User: The target is the ssDNA-binding transcriptional regulator from Neocallimastigaceae: MENKGKVGKVESNEDGSYTIQLDNKRRVQVSNFKNMTFVDIREFYKNSNNEYRPSKKGISLTMDAWKQLKESIVEIDHCIEELKTKN

The starting nanobody, numbered sequentially along its chain, is: QVQLQESGGGLVQAGGSLRLSCAAAGRTDDILIVGWFRQAPGKEREFVGTMDWDDGSTYYADSVKGRFIISRDNAKNTVYLQMNSLKPEDTAVYYCAARALSRTASYIKAYWGQGTQVTVSS

Predicted structure:
Amino acid sequence: MENKGKVGKVESNEDGSYTIQLDNKRRVQVSNFKNMTFVDIREFYKNSNNEYRPSKKGISLTMDAWKQLKESIVEIDHCIEELKTKN
Amino acid sequence: QVQLQESGGGLVQAGGSLRLSCAAAGRTDDILIVGWFRQAPGKEREFVGTMDWDDGSTYYADSVKGRFIISRDNAKNTVYLQMNSLKPEDTAVYYCAARALSRTASYIKAYWGQGTQVTVSS
Repeated sequence: MENKGKVGKVESNEDGSYTIQLDNKRRVQVSNFKNMTFVDIREFYKNSNNEYRPSKKGISLTMDAWKQLKESIVEIDHCIEELKTKN
Repeated sequence: QVQLQESGGGLVQAGGSLRLSCAAAGRTDDILIVGWFRQAPGKEREFVGTMDWDDGSTYYADSVKGRFIISRDNAKNTVYLQMNSLKPEDTAVYYCAARALSRTASYIKAYWGQGTQVTVSS
């Protein structure tokens, strides 16, 4: 069982890609297809051997999509706050 | 596991066309993205184009945009690279590759074909 102490740490994979754990279920992977970089955000499941494996529930972001998401973080936070004030 | 096998390479004159095929086998439902890459002699492997496995959307390198078209035959799990208006600079070994879910690793893995030679003569 993974614990909260690993959340947010960058870990290297055997293929040279990187993994960042977001919580007990979700991970980010940063990997290259040569000069093409992807940021994958995905749910993981535990198999019968208690090993975590990537599930079909997730998304792979190109660098362009990742940059747009990053540039949108302030606007996303504003939308979150606006939803709170509608009560 | 995903296995990829390219075919259709060959010798073609500048200005000509050629279609490459990539047959995907094994756990093809695990594929997320499929792509084409190429490597010219003495150069590093470079990106040509990709296709999202689910919705078929494509993305191309600037050097081939408008000349190369990626398509897919869903019934055969085969991806094609239609190469038009070929130039001597397109001479390379072309590789099919896939990013896919893994049943044996805790991360998304890449799988590569063996490559097929394309030679464009002037």

Expert: Every structure and every change in binding described here is a computational prediction, with no measurement to confirm it.

User: What does S102R do? The nanobody's Ser102, in CDR3, only grazes target Arg53 and Pro54.

Expert: It gives a large predicted loss, and the model finds no reliable binding pose. A long, positive side chain may be unwelcome near target Arg53.

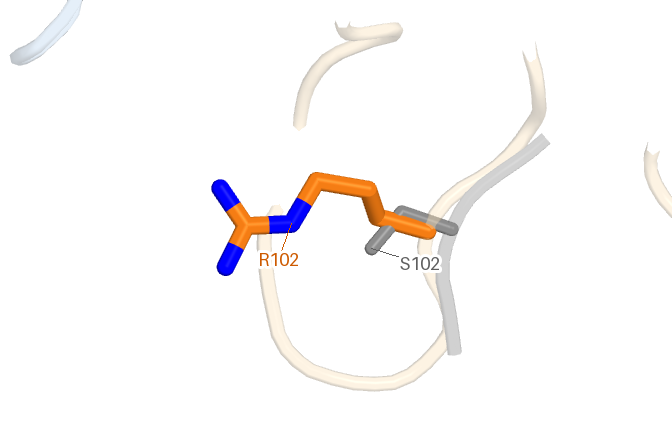
S102R, with no target residue near enough to draw; close-ups show the old side chain in gray, the new one in orange and target residues in blue. The close-ups each come from a single predicted structure, whose polar contacts are dashed; the description keeps to bonds found in a majority of the models.

User: What about T104W/Y107T/I108R in CDR3? Thr104 makes a backbone hydrogen bond to target Arg53, and Tyr107 lies against Asn13 and Asp15. Ile108 has a backbone hydrogen bond to Gln29 and rests on Asp40 and Arg42.

Expert: The modelled interface deteriorates sharply, leaving no trustworthy pose. Arg108 might repel target Arg42, but the three mutations cannot be judged separately.

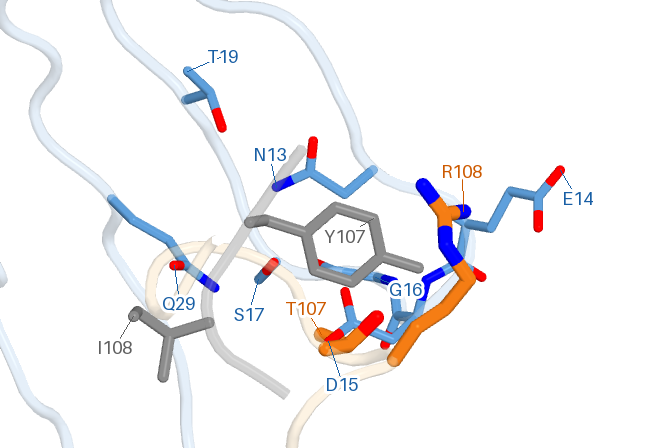
I108R and Y107T, laid onto the earlier design's pose, with target Asn13, Asp15 and Gln29.

User: And T50N/R99S/S106Y? Thr50 in CDR2 contacts target Met36. In CDR3, Arg99 hydrogen-bonds to Ser31 and Ser60 and lies on Phe33 and Phe38, while Ser106 brushes Arg27, Phe44, Tyr52, Arg53 and Pro54.

Expert: By the model, this mutant is far less likely to bind, and its placement is uncertain. Serine lacks the reach for Arg99's polar and aromatic contacts, though the other mutations may also matter.

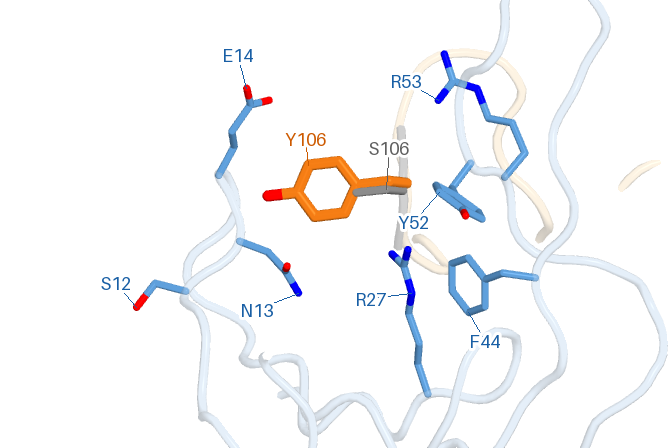
S106Y beside target Arg27, Phe44 and Tyr52.

User: How does D29E/L32Y/L101E fare? In CDR1, Asp29 skims target Lys56 and Leu32 leans on Arg42. Leu101 in CDR3 nestles against Arg42, Pro54, Ser55 and Lys56.

Expert: The modelled interaction gets much weaker, with no dependable pose. Although that target patch is positive, its proline and long side chains offer nonpolar surface that may suit leucine better than glutamate. The CDR1 mutations could share the blame.

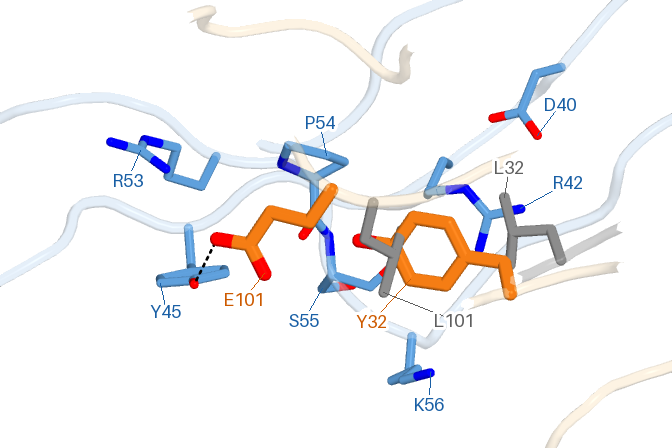
L32Y and L101E near target Arg42, Pro54 and Lys56.

User: What if the only mutation is S106D, at the serine lightly touching target Arg27 and its neighbours?

Expert: Predicted binding is essentially unchanged, so the starting sequence remains the working design. Asp106 forms a salt bridge with target Arg27, but the cost of stripping water from both charges may cancel the benefit.

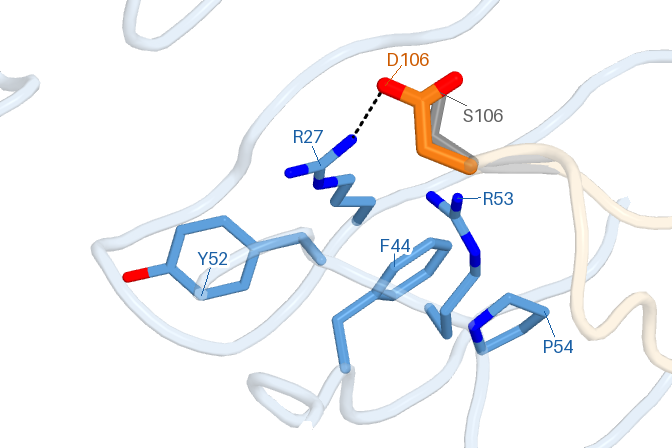
S106D with target Arg27, Phe44 and Tyr52.

User: Suppose it comes as part of T104D/S106D/A110I. Thr104 has its backbone bond to target Arg53, Ser106 has only light contacts, and Ala110 in CDR3 touches Phe33.

Expert: The modelled interface improves, and this becomes the working design. Asp106 forms salt bridges with target Lys4 and Arg27, while Asp104 gives up the backbone bond and only grazes Arg53. Ile110 sits on target Phe33, joined by the nanobody's Ile33, though Arg99 loses its bond to target Ser31. Acids near a basic patch and more nonpolar cover on Phe33 are both plausible benefits, but this mutant cannot separate them.

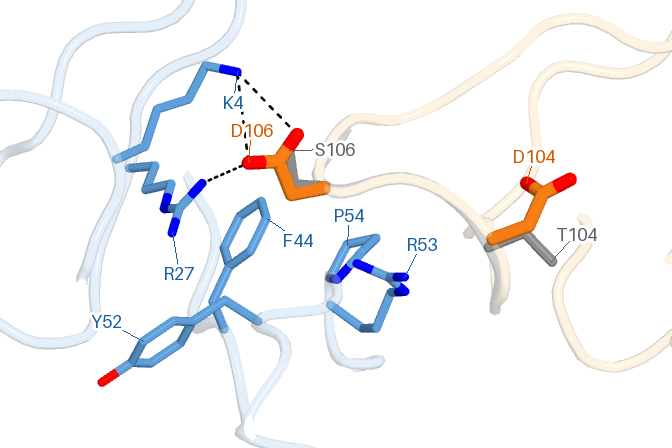
S106D and T104D with target Lys4, Arg27 and Arg53.

User: From there, what does T50A/S102D/Y107D do? Thr50 contacts target Met36, Ser102 skims Arg53 and Pro54, and Tyr107 rests on Asn13 and Asp15.

Expert: The predicted loss is large, and no convincing pose emerges. Asp107 would put a negative charge beside target Asp15, which is one possible cause among the three mutations.

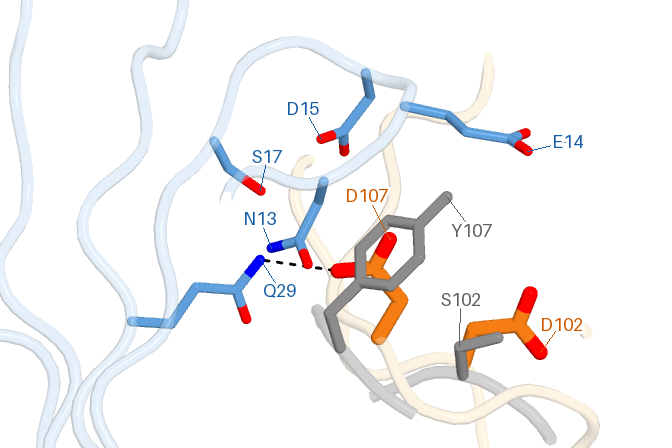
Y107D and S102D, with target Asn13, Glu14 and Asp15.

User: Consider L101V/S102A/I110A. Leu101 spans target Arg42, Pro54, Ser55 and Lys56, Ser102 hardly touches the target, and Ile110 covers Phe33.

Expert: The modelled interaction gets weaker. Val101 keeps only target Pro54 and Lys56, and Ala102 stays peripheral. Ala110 still touches target Phe33, but the nanobody's Ile33 no longer does. CDR1 residues Asp29, Ile31 and Leu32 gain contacts with target Lys56, which apparently fail to offset the smaller side chains.

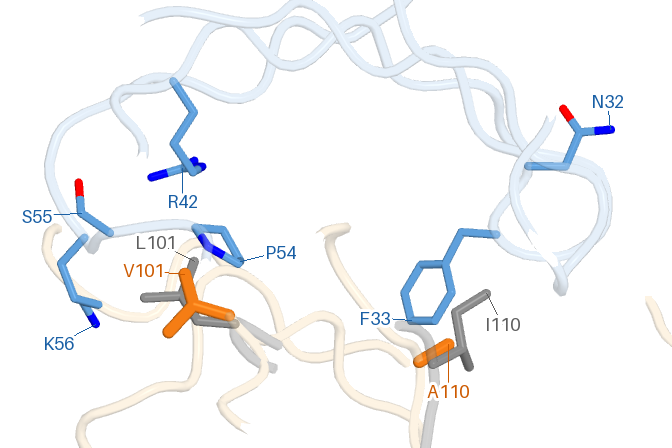
L101V and I110A with target Phe33, Arg42, Pro54 and Lys56.

User: What happens with Y59N? Tyr59 in CDR2 lies against target Met36.

Expert: There is a predicted gain, and Asn59 joins the working design. It makes only slight contact with target Met36, so the contacts do not explain the improvement. The aromatic ring appears dispensable here.

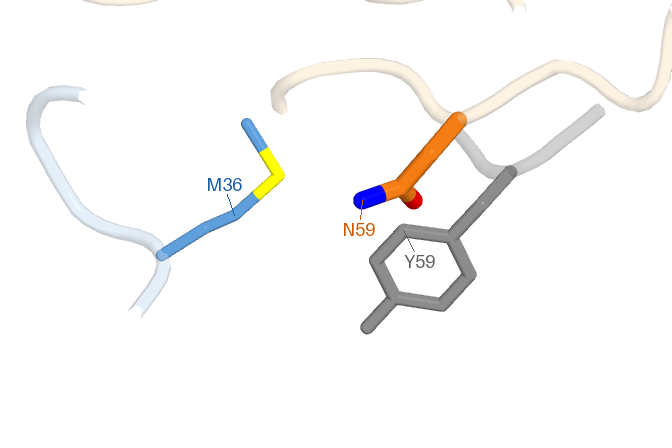
Y59N beside target Met36.

User: How about D106G/I108R/I110V? Asp106 now has salt bridges to target Lys4 and Arg27, a backbone hydrogen bond to Arg27 and contact with Tyr52. Ile108 has its backbone bond to Gln29 and rests on Asp40, Arg42 and Pro54. Ile110 sits on Phe33.

Expert: Binding becomes far less likely by the model, which cannot settle on a pose. Glycine cannot form the salt bridges, and arginine again replaces a well-packed isoleucine, but neither effect is isolated.

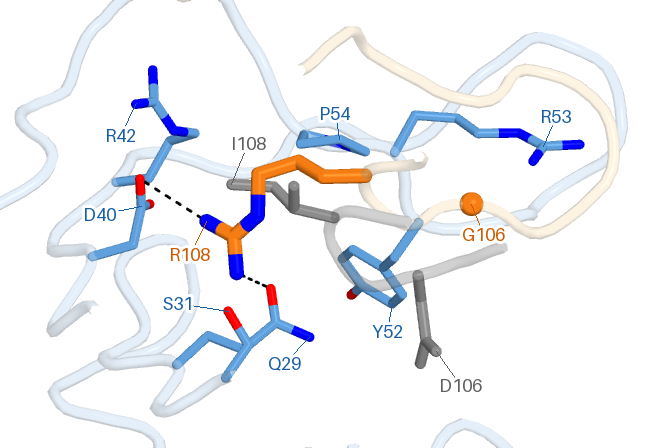
I108R and D106G with target Gln29, Asp40, Arg42 and Tyr52.

User: What does A105K do? Ala105 in CDR3 only brushes target Tyr52, Arg53 and Pro54.

Expert: The modelled interface deteriorates. Lys105 gains a salt bridge with target Glu14, and Asp104 a backbone bond to Arg53, but Asp106 loses its backbone bond to Arg27. The longer side chain may shift the loop at a cost the new charge pair cannot repay.

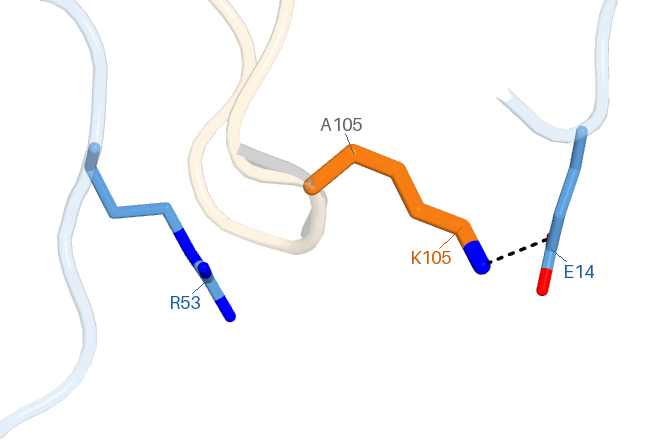
A105K with target Glu14 and Arg53.

User: And D104T, which restores the original residue? Asp104 just grazes target Arg53.

Expert: That brings a predicted loss. Thr104 also just grazes Arg53, so direct contacts do not account for it. This reversal does show that aspartate is favored in the working design, perhaps through longer-range attraction to the arginine or an effect on loop shape.

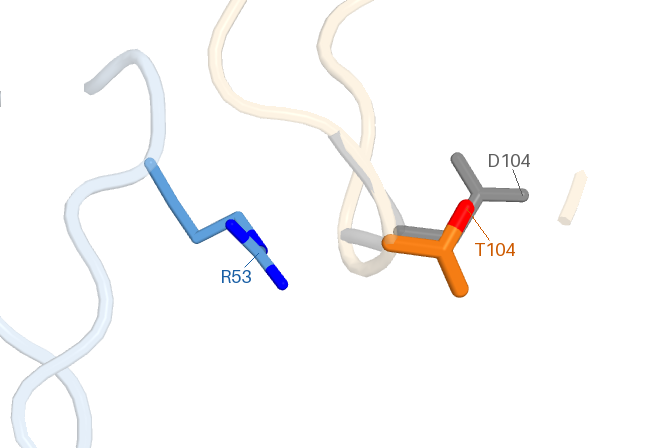
D104T next to target Arg53.

User: What about D106Y alone, replacing the aspartate that pairs with target Lys4 and Arg27 and touches Tyr52?

Expert: The modelled interaction gets much weaker. Tyr106 loses those contacts and lies against target Met1 instead. The site probably prefers a compact acid to a bulky ring. Since serine and aspartate fared alike in the starting design, bulk may matter as much as the lost charge.

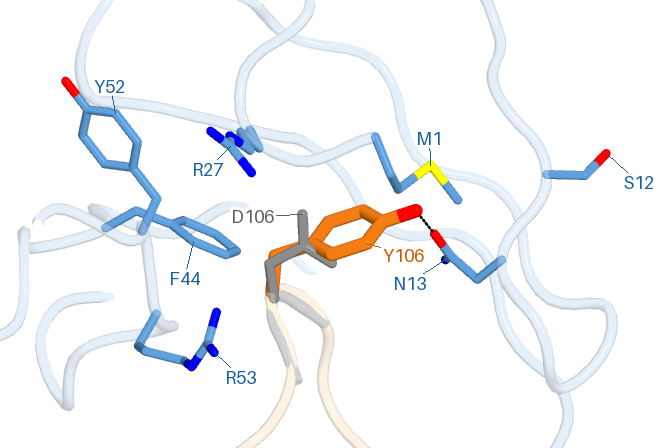
D106Y with target Met1, Arg27 and Tyr52.

User: How does A105E/I108N/I110F fare? Ala105 is lightly in touch with target Tyr52, Arg53 and Pro54. Ile108 meets Gln29, Asp40, Arg42 and Pro54, and Ile110 meets Phe33.

Expert: A large loss is predicted, without a credible pose. Asparagine offers less nonpolar surface at 108, while the larger residues at 105 and 110 may crowd the loop. Any of these could be responsible.

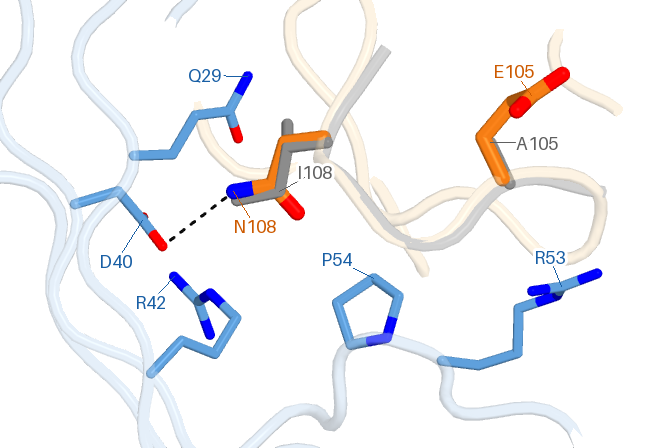
I108N and A105E with target Gln29, Asp40, Arg42 and Arg53.

User: And D30Y/A97L/L101Q? Asp30 in CDR1 skims target Lys56, Ala97 in CDR3 touches Phe33, and Leu101 fits against Arg42, Pro54, Ser55 and Lys56.

Expert: The model makes this mutant much less likely to bind and cannot place it reliably. A polar residue at 101 may weaken packing, or leucine at 97 may crowd target Phe33, though neither is tested alone here.

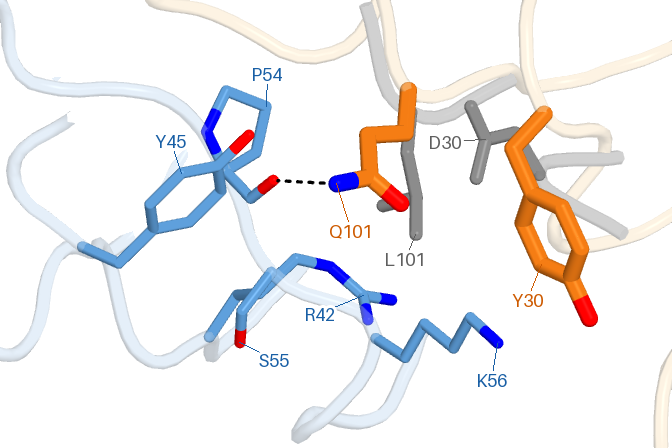
L101Q and D30Y near target Arg42, Pro54 and Lys56.

User: What does A105L do, putting a nonpolar side chain where alanine brushes target Tyr52, Arg53 and Pro54?

Expert: Predicted binding weakens. Leu105 touches those residues no more firmly. The nanobody gains contacts from Leu32 to Arg42, Arg99 to Ser31 and Asp104 to Arg53, but loses those from Ile33 to Phe33, Ile108 to Pro54 and the Asp106 backbone to Arg27. Lysine cost that same backbone bond, suggesting that a small residue at 105 helps the loop sit well.

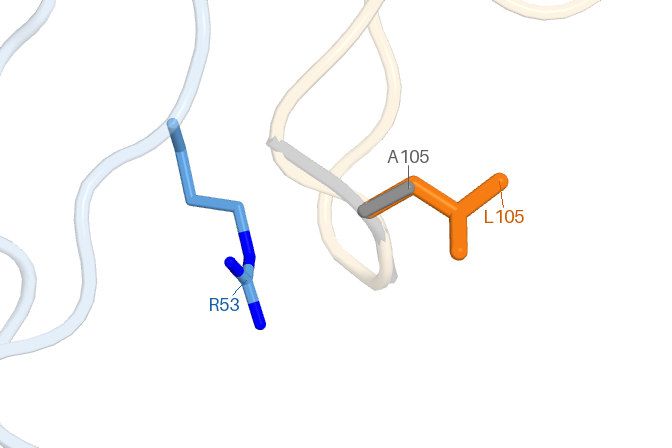
A105L beside target Arg53.

User: What about A97M, at the alanine against target Phe33?

Expert: The modelled interface gets worse. Met97 contacts target Met36 instead. The nanobody's Ile33 and Arg99 both leave target Phe33, and Thr50 leaves Met36. New contacts from Leu32 to target Arg42 and Phe37 to Met36, plus a salt bridge from Glu44 to Lys34, do not compensate. Alanine probably leaves room for target Phe33 to settle among its partners.

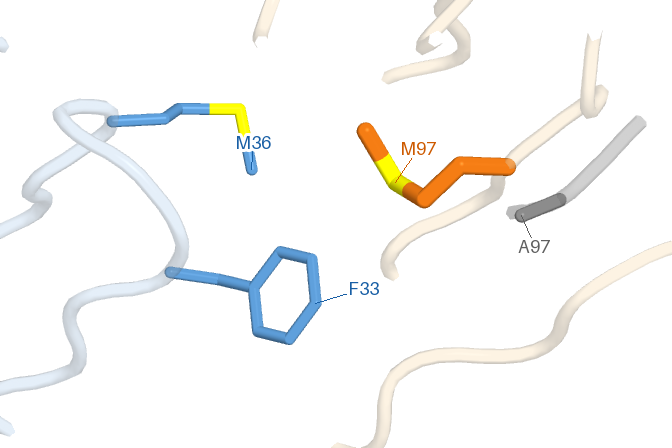
A97M with target Phe33 and Met36.

User: What happens with D29N/D104Q/Y107N? Asp29 now forms a salt bridge with target Lys56, Asp104 grazes Arg53, and Tyr107 lies on Asn13 and Asp15.

Expert: The predicted loss is large. Asn29 makes a backbone hydrogen bond to target Lys56 in place of the salt bridge, Gln104 still grazes Arg53, and Asn107 hydrogen-bonds to Asp15. Leu32 gains target Arg42 and Arg99 regains Ser31, but Ile108 loses Arg42 and Asp106 loses its backbone bond to Arg27. The new hydrogen bonds seem a poor trade for two acids and an aromatic ring, although each mutation's share is unknown.

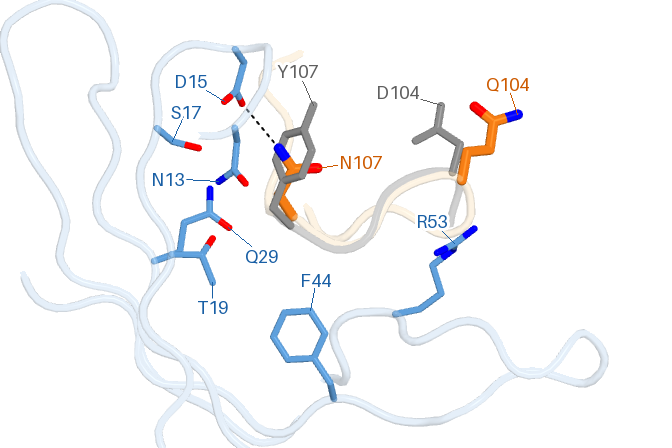
Y107N and D104Q with target Asn13, Asp15 and Arg53.

User: Which design comes out best, and what does this target want from a binder?

Expert: The best carries Y59N/T104D/S106D/A110I. It is predicted to bind better than the starting nanobody, with moderate confidence in the modelled interface. Its sequence is: QVQLQESGGGLVQAGGSLRLSCAAAGRTDDILIVGWFRQAPGKEREFVGTMDWDDGSTNYADSVKGRFIISRDNAKNTVYLQMNSLKPEDTAVYYCAARALSRDADYIKIYWGQGTQVTVSS

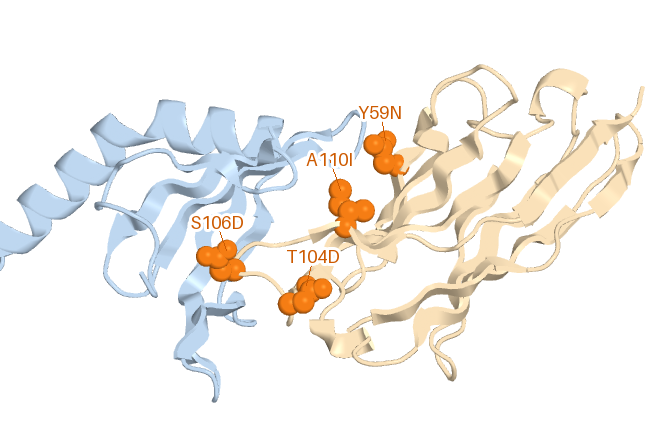
The whole final complex, with the target in pale blue, the nanobody in pale orange and the side chains that differ from the start as orange spheres.

The predictions favor a snug, largely nonpolar setting for target Phe33, supplied by the nanobody's Ile33, Phe37, Thr50, Ile110 and a small Ala97. Arg99 adds to it while reaching target Phe38 and Ser60. Nearby, Arg45 holds target Lys34, and Phe47 and Thr50 meet Met36, where position 59 does better as asparagine than tyrosine.

They also favor acids facing the target's basic residues: Asp106 at Lys4 and Arg27, Asp104 near Arg53, and perhaps Asp29 at Lys56. Aliphatic Leu101 and Ile108 cover the surface around target Arg42 and Pro54, and aromatic Tyr107 lies on Asn13 and Asp15. Keeping these three looks prudent, though they were only ever replaced alongside other mutations.

The predictions argue against arginine at 102, tyrosine at 106 and longer side chains at 97 or 105. They give little reward for an added salt bridge when it comes at the expense of the packing on target Phe33 or the backbone bond to target Arg27.